# Mutating a helical minibinder against a HIRAN domain-containing protein

The starting design was a 63-residue minibinder of two helices joined by a loop, set against a HIRAN domain-containing protein from Bacteroidota. All structures and binding effects here were computed; no binder was made or measured.

Target: MNRTDFLKSIGLGAGGLILPAKGLISTKSVKIYDNYIRGLMHYDFNEIEDNIQAGDEVHLVREPTNIYDSFAIQVNRGDKRLGYIAAYENIVLANMMDAGVGLSAYISHKDLKRPAQEWLAIEVFAELVIPSQQLVDSVLAQHRADDVPDVYRLGEV

Starting binder: NEEIEKLYKKETKVLKKILKEMKKNKKKGYSTKKERKKLIKLAKEFVKYHKLIIKALKEAAKQ

A model of the two together, with the target as the first chain:
Amino acid sequence: MNRTDFLKSIGLGAGGLILPAKGLISTKSVKIYDNYIRGLMHYDFNEIEDNIQAGDEVHLVREPTNIYDSFAIQVNRGDKRLGYIAAYENIVLANMMDAGVGLSAYISHKDLKRPAQEWLAIEVFAELVIPSQQLVDSVLAQHRADDVPDVYRLGEV
Amino acid sequence: NEEIEKLYKKETKVLKKILKEMKKNKKKGYSTKKERKKLIKLAKEFVKYHKLIIKALKEAAKQ
Repeated sequence: MNRTDFLKSIGLGAGGLILPAKGLISTKSVKIYDNYIRGLMHYDFNEIEDNIQAGDEVHLVREPTNIYDSFAIQVNRGDKRLGYIAAYENIVLANMMDAGVGLSAYISHKDLKRPAQEWLAIEVFAELVIPSQQLVDSVLAQHRADDVPDVYRLGEV
Repeated sequence: NEEIEKLYKKETKVLKKILKEMKKNKKKGYSTKKERKKLIKLAKEFVKYHKLIIKALKEAAKQ
């Protein structure tokens, strides 16, 4: 069984929901990134600009062979290239993807009246395994009492 | 399983640090070489715990 087959068997496939096993495992979708798509005017956006809107899913594709940036991540809609994740922000996402963490991405904003750098924005979510509901509840309770970091929400997208 | 819960707590702490740093860099609109090195270190630490969690889940599934 390869890594992909194992992850599918416990529900950790790319972008998929995890089915609980023995009541110990659940998933949480955590927003880890939002920004504009870079290079939008240089790729295929003009071919699909009337058919892409807020809420649409886009696909992140690693491009480790990119000679300018080995952390490069394409942003695609179907077989069309929209652009890339900003190079100053791509390192964390690239490492997560290379490790098999499921990422999902959605168009969050479209405004063609802005400069091209601000035509489309995306939000990216990581699908994280949460070992038990009891542990999640304990972390959330502590978080509310003396919290510095943001609160995790079980199962919300 | 206590081992998986400990790994999850460690992974969560690293993720919170990552999100704080990324939010700061987004507000500025750039990141320095030092900040990129910090993010690489944090990302590798997150990946370490993520892989350990997957390994522990794989072992539990064999039982």

The binder's first helix ran from the target's Pro131 and Leu135, past Ile32 and Val92, to Asp34, which formed a salt bridge with binder Lys26. The second helix returned along the target's Ile91, Val92, Asn95, Met96 and Ala99, ending near Phe6, Ile25 and Val129. A script chose the mutations, always in the binder, and each trial was built on and compared with the best design so far.

## Trial 1: Glu5Asp and Leu15Lys

Changing glutamate 5 to aspartate and leucine 15 to lysine was predicted to be deleterious. In the first helix, Glu5 had rested against the target's Leu135, while Leu15 grazed its Val30, Met96 and Leu128. The variant could not be placed reliably. A charge facing that greasy patch may be costly, though the shorter aspartate could also have contributed.

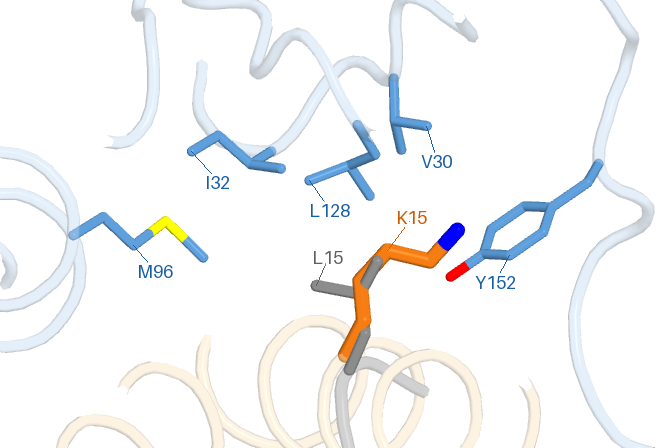
Leu15Lys overlaid on the earlier pose near target Val30, Met96 and Leu128, with the old side chain gray, the new one orange and target residues blue. Throughout, dashed lines are the polar contacts of just the one model drawn; some don't hold up in repeat predictions, and the text doesn't count them.

## Trial 2: Leu15Gln and Arg36Lys

Predicted binding was reduced by leucine 15 to glutamine with arginine 36 to lysine. Arg36, in the second helix, had lain against the target's Ile91. No dependable pose emerged. Glutamine brought polarity to the same hydrophobic patch, and lysine lacks arginine's flat guanidinium group, so either might be responsible.

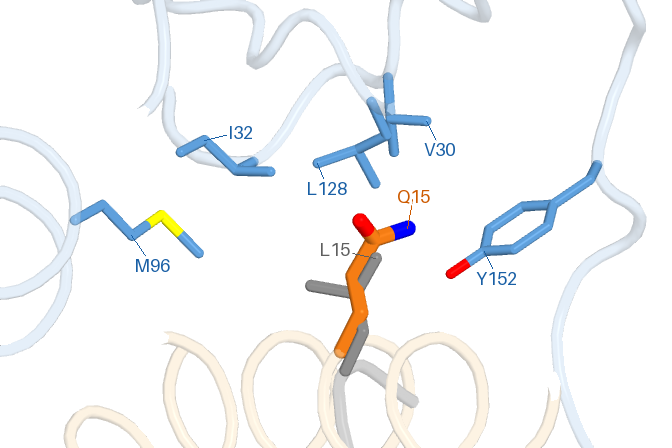
Leu15Gln overlaid on the earlier pose near target Val30, Met96 and Leu128.

## Trial 3: Lys51Met and Ala61Ile

Lysine 51 to methionine with alanine 61 to isoleucine was predicted to stabilize the complex. Position 51 only brushed the target's Ala99, before and after. Ala61 had no lasting partner, but the larger Ile61 reached the target's Ile25. The pose shifted, bringing binder Phe46 onto target Leu128 and binder His50 onto target Phe6. Added hydrophobic contact plausibly helped, although neither mutation was tried alone. Both were carried forward.

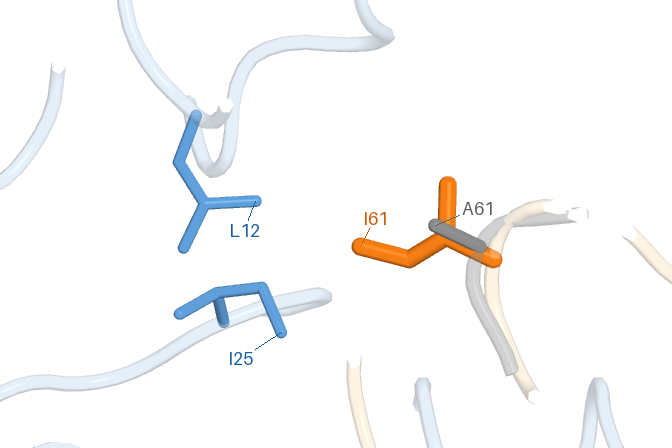
Ala61Ile near target Leu12 and Ile25, with the old binder overlaid on the new pose.

## Trial 4: Leu39Val and Phe46Ile

With leucine 39 to valine and phenylalanine 46 to isoleucine, the binder was much less likely to bind, by the model. Leu39 had covered the target's Val92, and Phe46 its Met96 and Leu128. Smaller side chains may have left gaps along the second helix, but the pose was too uncertain to tell.

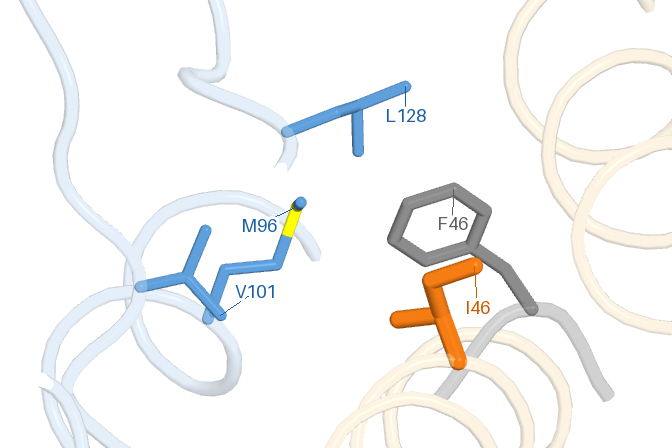
Phe46Ile near target Met96, Val101 and Leu128.

## Trial 5: Leu15Gln and Leu57Ile

Combining leucine 15 to glutamine with leucine 57 to isoleucine was expected to hurt greatly. Leu57 had nestled among the target's Ile25, Val129 and Leu135, and the variant had no reliable placement. Isoleucine branches closer to the backbone and might fit poorly there, but the polar Gln15 is equally suspect.

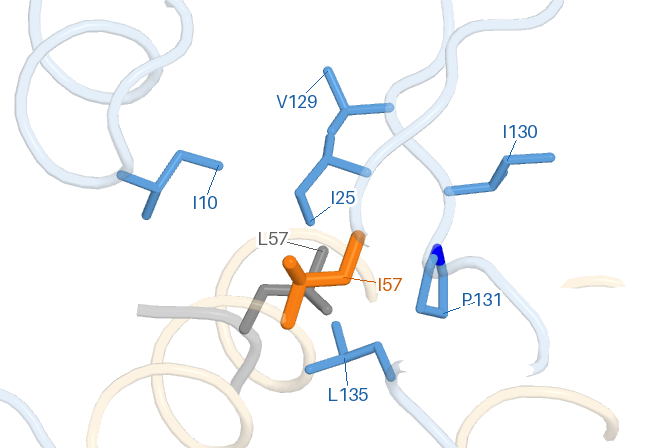
Leu57Ile near target Ile25, Val129 and Leu135.

## Trial 6: Phe46Ile

Phenylalanine 46 to isoleucine alone was predicted to be strongly deleterious. Again the model could not settle on a pose, so this mutation sufficed for a large loss without the Val39 of trial 4. The target's Met96 and Leu128 apparently need the ring's reach or shape as well as its hydrophobicity.

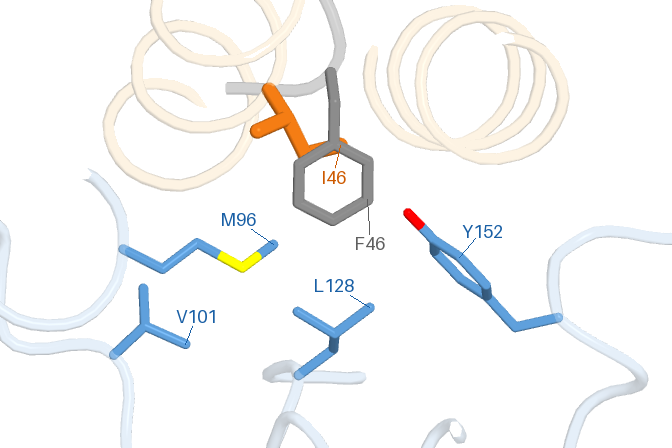
Phe46Ile near target Met96, Leu128 and Tyr152.

## Trial 7: Met22Tyr

Methionine 22 to tyrosine was predicted to destabilize the complex. Met22, in the first helix, had touched the target's Val92. Tyrosine kept that contact, added Tyr33 and Glu89, and hydrogen-bonded to the Glu89 backbone. Binder Arg36 also gained a hydrogen bond to the backbone of target Ala87. These gains do not explain the outcome: a richer interface need not be a better one.

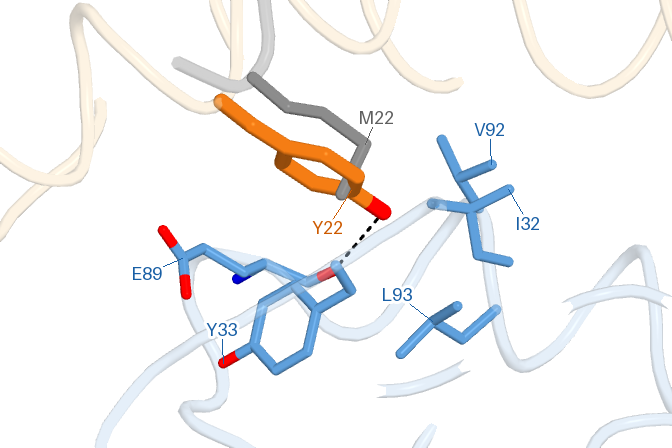
Met22Tyr near target Tyr33, Glu89 and Val92.

## Trial 8: Lys26Thr

Lysine 26 to threonine reduced predicted binding. At the end of the first helix, lysine's salt bridge and backbone hydrogen bond with target Asp34 gave way to a hydrogen bond with target Glu89. Binder Phe46 also left target Leu128. The short, polar threonine seemingly offered too little in exchange.

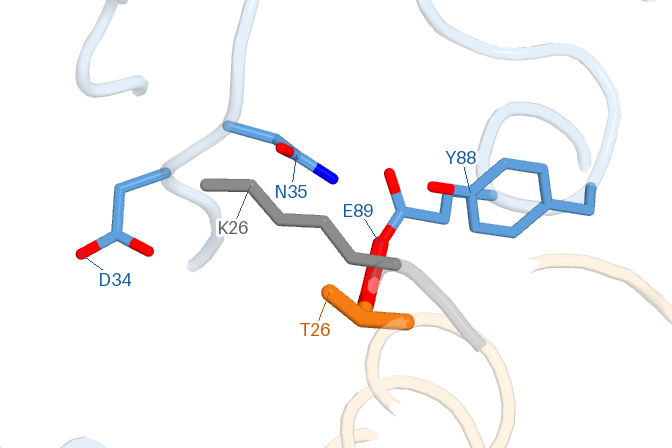
Lys26Thr near target Asp34 and Glu89.

## Trial 9: Lys26Ile and Lys58Ala

Lysine 26 to isoleucine with lysine 58 to alanine was predicted to be highly beneficial. Ile26 gave up Asp34 and settled against the target's Tyr33, Asn35 and Glu89. In the second helix, Lys58 had touched target Ile10, whereas Ala58 met Arg3 and Phe6.

The pose shifted, and binder Met22 and Asn25 both reached target Glu89, Asn25 with a hydrogen bond. Binder Phe46, His50 and Leu57 lost target Leu128, Phe6 and Val129, respectively. Isoleucine's nonpolar bulk may replace the salt bridge better than threonine did, but Ala58 could share the credit. Both mutations were kept.

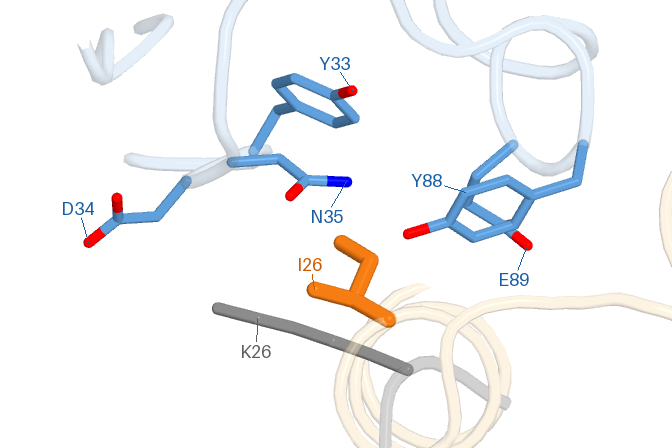
Lys26Ile near target Tyr33, Asp34, Asn35 and Glu89.

## Trial 10: Ala43Glu and Lys55Ala

Predicted binding fell sharply with alanine 43 to glutamate and lysine 55 to alanine. Ala43 had sat against the target's Val92 and Asn95, while Lys55 had no consistent contact. No trustworthy pose was found. Crowding a charge into alanine's small space is the likelier cause, though it was not isolated.

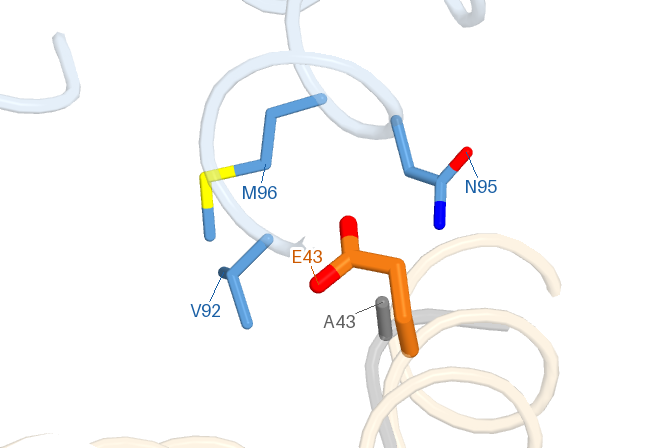
Ala43Glu near target Val92, Asn95 and Met96.

## Trial 11: Leu57Met

Leucine 57 to methionine was predicted to destabilize the complex markedly. Leucine had been touching the target's Phe6; methionine lay on Val129 and Leu135 instead, and binder Ile54 lost target Leu7. Leucine's particular shape may help seat this end of the helix.

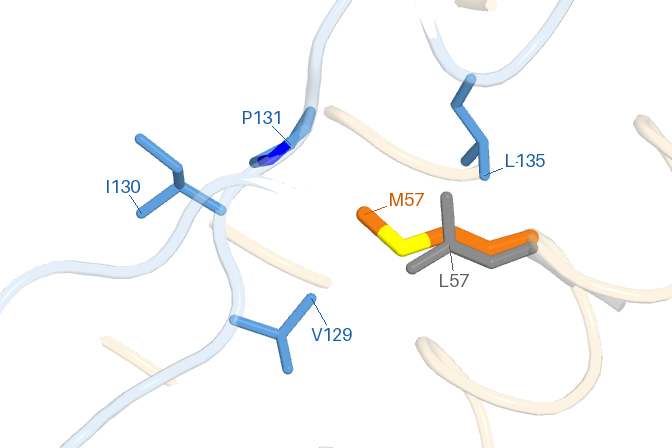
Leu57Met near target Val129 and Leu135, with the old binder overlaid on the new pose.

## Trial 12: Arg36Tyr and Gln63Arg

Arginine 36 to tyrosine with glutamine 63 to arginine made binding far less likely, by the model. Tyr36 kept the target's Ile91 and added Tyr88, but lost arginine's hydrogen bond to the Ala87 backbone. The terminal Gln63 had lain against target His143, hydrogen-bonding through its own backbone; Arg63 merely skimmed Gln142. The pose moved, and binder Met22 and Asn25 lost target Glu89. Lost polar anchors at either end could account for the decline.

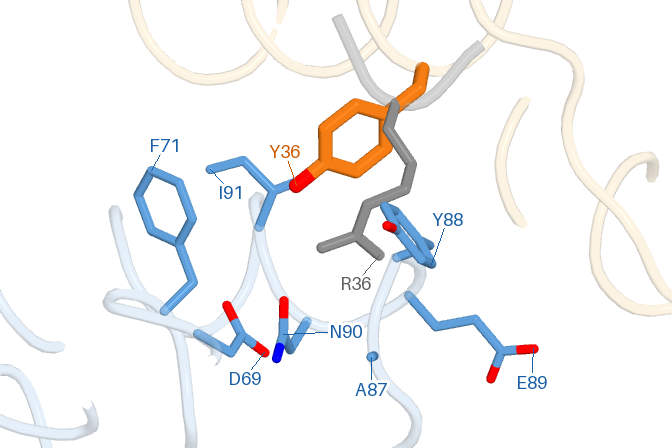
Arg36Tyr near target Ala87, Tyr88 and Ile91.

## Trial 13: Tyr8Phe

Tyrosine 8 to phenylalanine was expected to hurt substantially. Early in the first helix, tyrosine had touched the target's Ile130, and phenylalanine added Val129 and Pro131. Only a hydroxyl was removed, and the contacts leave its importance unexplained.

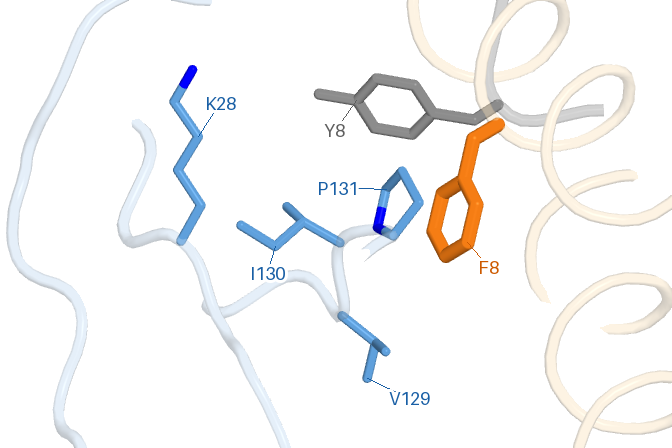
Tyr8Phe near target Val129, Ile130 and Pro131.

## Trial 14: His50Tyr

Histidine 50 to tyrosine improved predicted binding. Histidine had rested on the target's Val101. Tyrosine also reached Leu128, and binder Phe46, a helical turn away, regained that same residue. The larger ring probably filled this hydrophobic patch more completely. The mutation was carried forward.

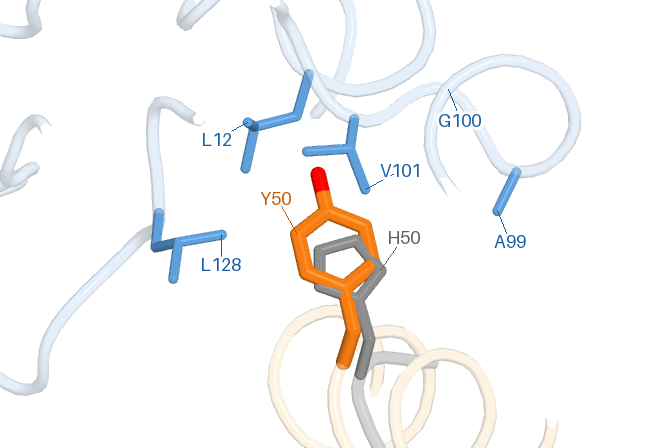
His50Tyr near target Val101 and Leu128.

## Trial 15: Ile26Val and Ala43Pro

Isoleucine 26 to valine with alanine 43 to proline was predicted to be very deleterious. The shorter Val26 kept the target's Tyr33 and Glu89 but lost Asn35. Pro43 retained alanine's contacts with target Val92 and Asn95, yet proline tends to kink helices. As the pose shifted, binder Met22 lost its contact with target Glu89, and binder Asn25 and Ser31 lost their hydrogen bonds to target Glu89 and Tyr88. Either mutation could have contributed.

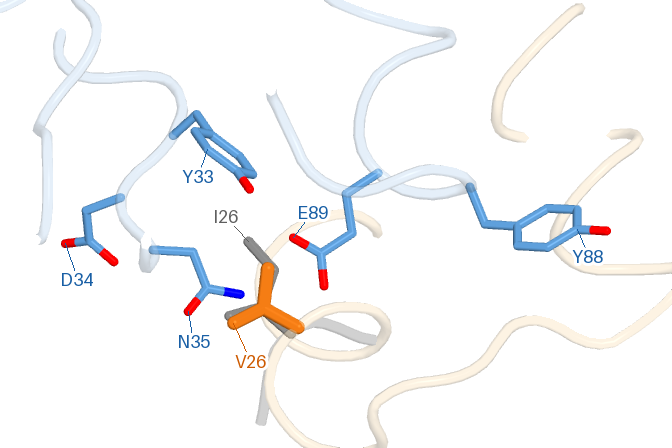
Ile26Val near target Tyr33, Asn35 and Glu89.

## Trial 16: Leu15Met and Ser31Ile

Leucine 15 to methionine with serine 31 to isoleucine was expected to hurt. Met15 pressed on the target's Met96, which leucine had only grazed. In the loop, Ile31 replaced serine's hydrogen bond to the backbone of target Tyr88 with nonpolar contact. Binder Leu39 and Ile61 gained target Ile91 and Ile25, but binder Met22 and Asn25 lost target Glu89. The polar losses may have outweighed the added packing.

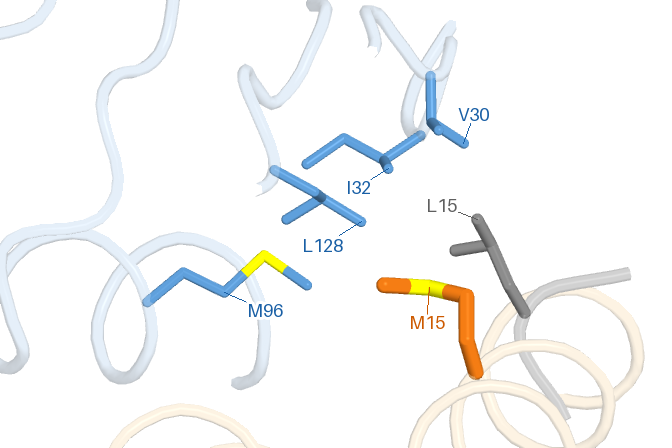
Leu15Met near target Val30, Met96 and Leu128.

## The final design

The best design came from trial 14 and carried Lys26Ile, His50Tyr, Lys51Met, Lys58Ala and Ala61Ile. Its interface was modelled with confidence, and its predicted binding was far better than the starting design's.

Final binder: NEEIEKLYKKETKVLKKILKEMKKNIKKGYSTKKERKKLIKLAKEFVKYYMLIIKALAEAIKQ

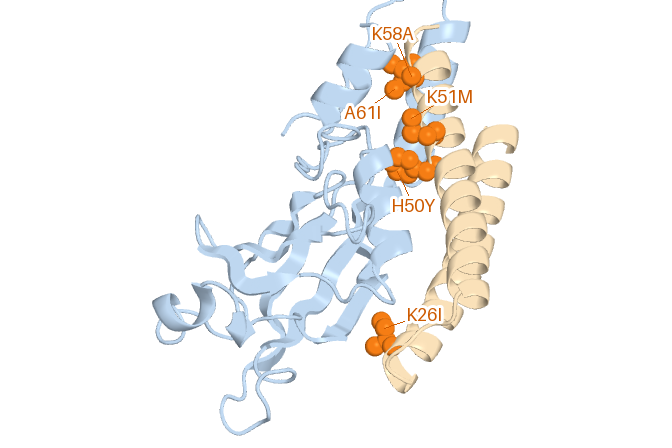
The final complex, with the target pale blue, the binder pale orange and the side chains that differ from the start as orange spheres.

## What this target wants

The predictions favor a hydrophobic face centered on binder Phe46 and Tyr50, whose rings cover the target's Met96, Val101 and Leu128. Binder Ile18, Met22, Leu39 and the small Ala43 surround target Val92, while Leu57, Ala58 and Ile61 gather on target Phe6. Near the binder's loop, they favor a nonpolar Ile26 against target Tyr33, with Asn25, Ser31 and Arg36 hydrogen-bonding to the target's Ala87 to Glu89 stretch.

Single mutations argue against Phe8, Tyr22, Thr26, Ile46 and Met57 in the binder, even where they add contacts. With less certainty, since these changes came in pairs, the predictions also disfavor polar or charged residues at binder position 15, glutamate or proline at 43, and giving up the hydrogen bonds made by Ser31, Arg36 and Gln63.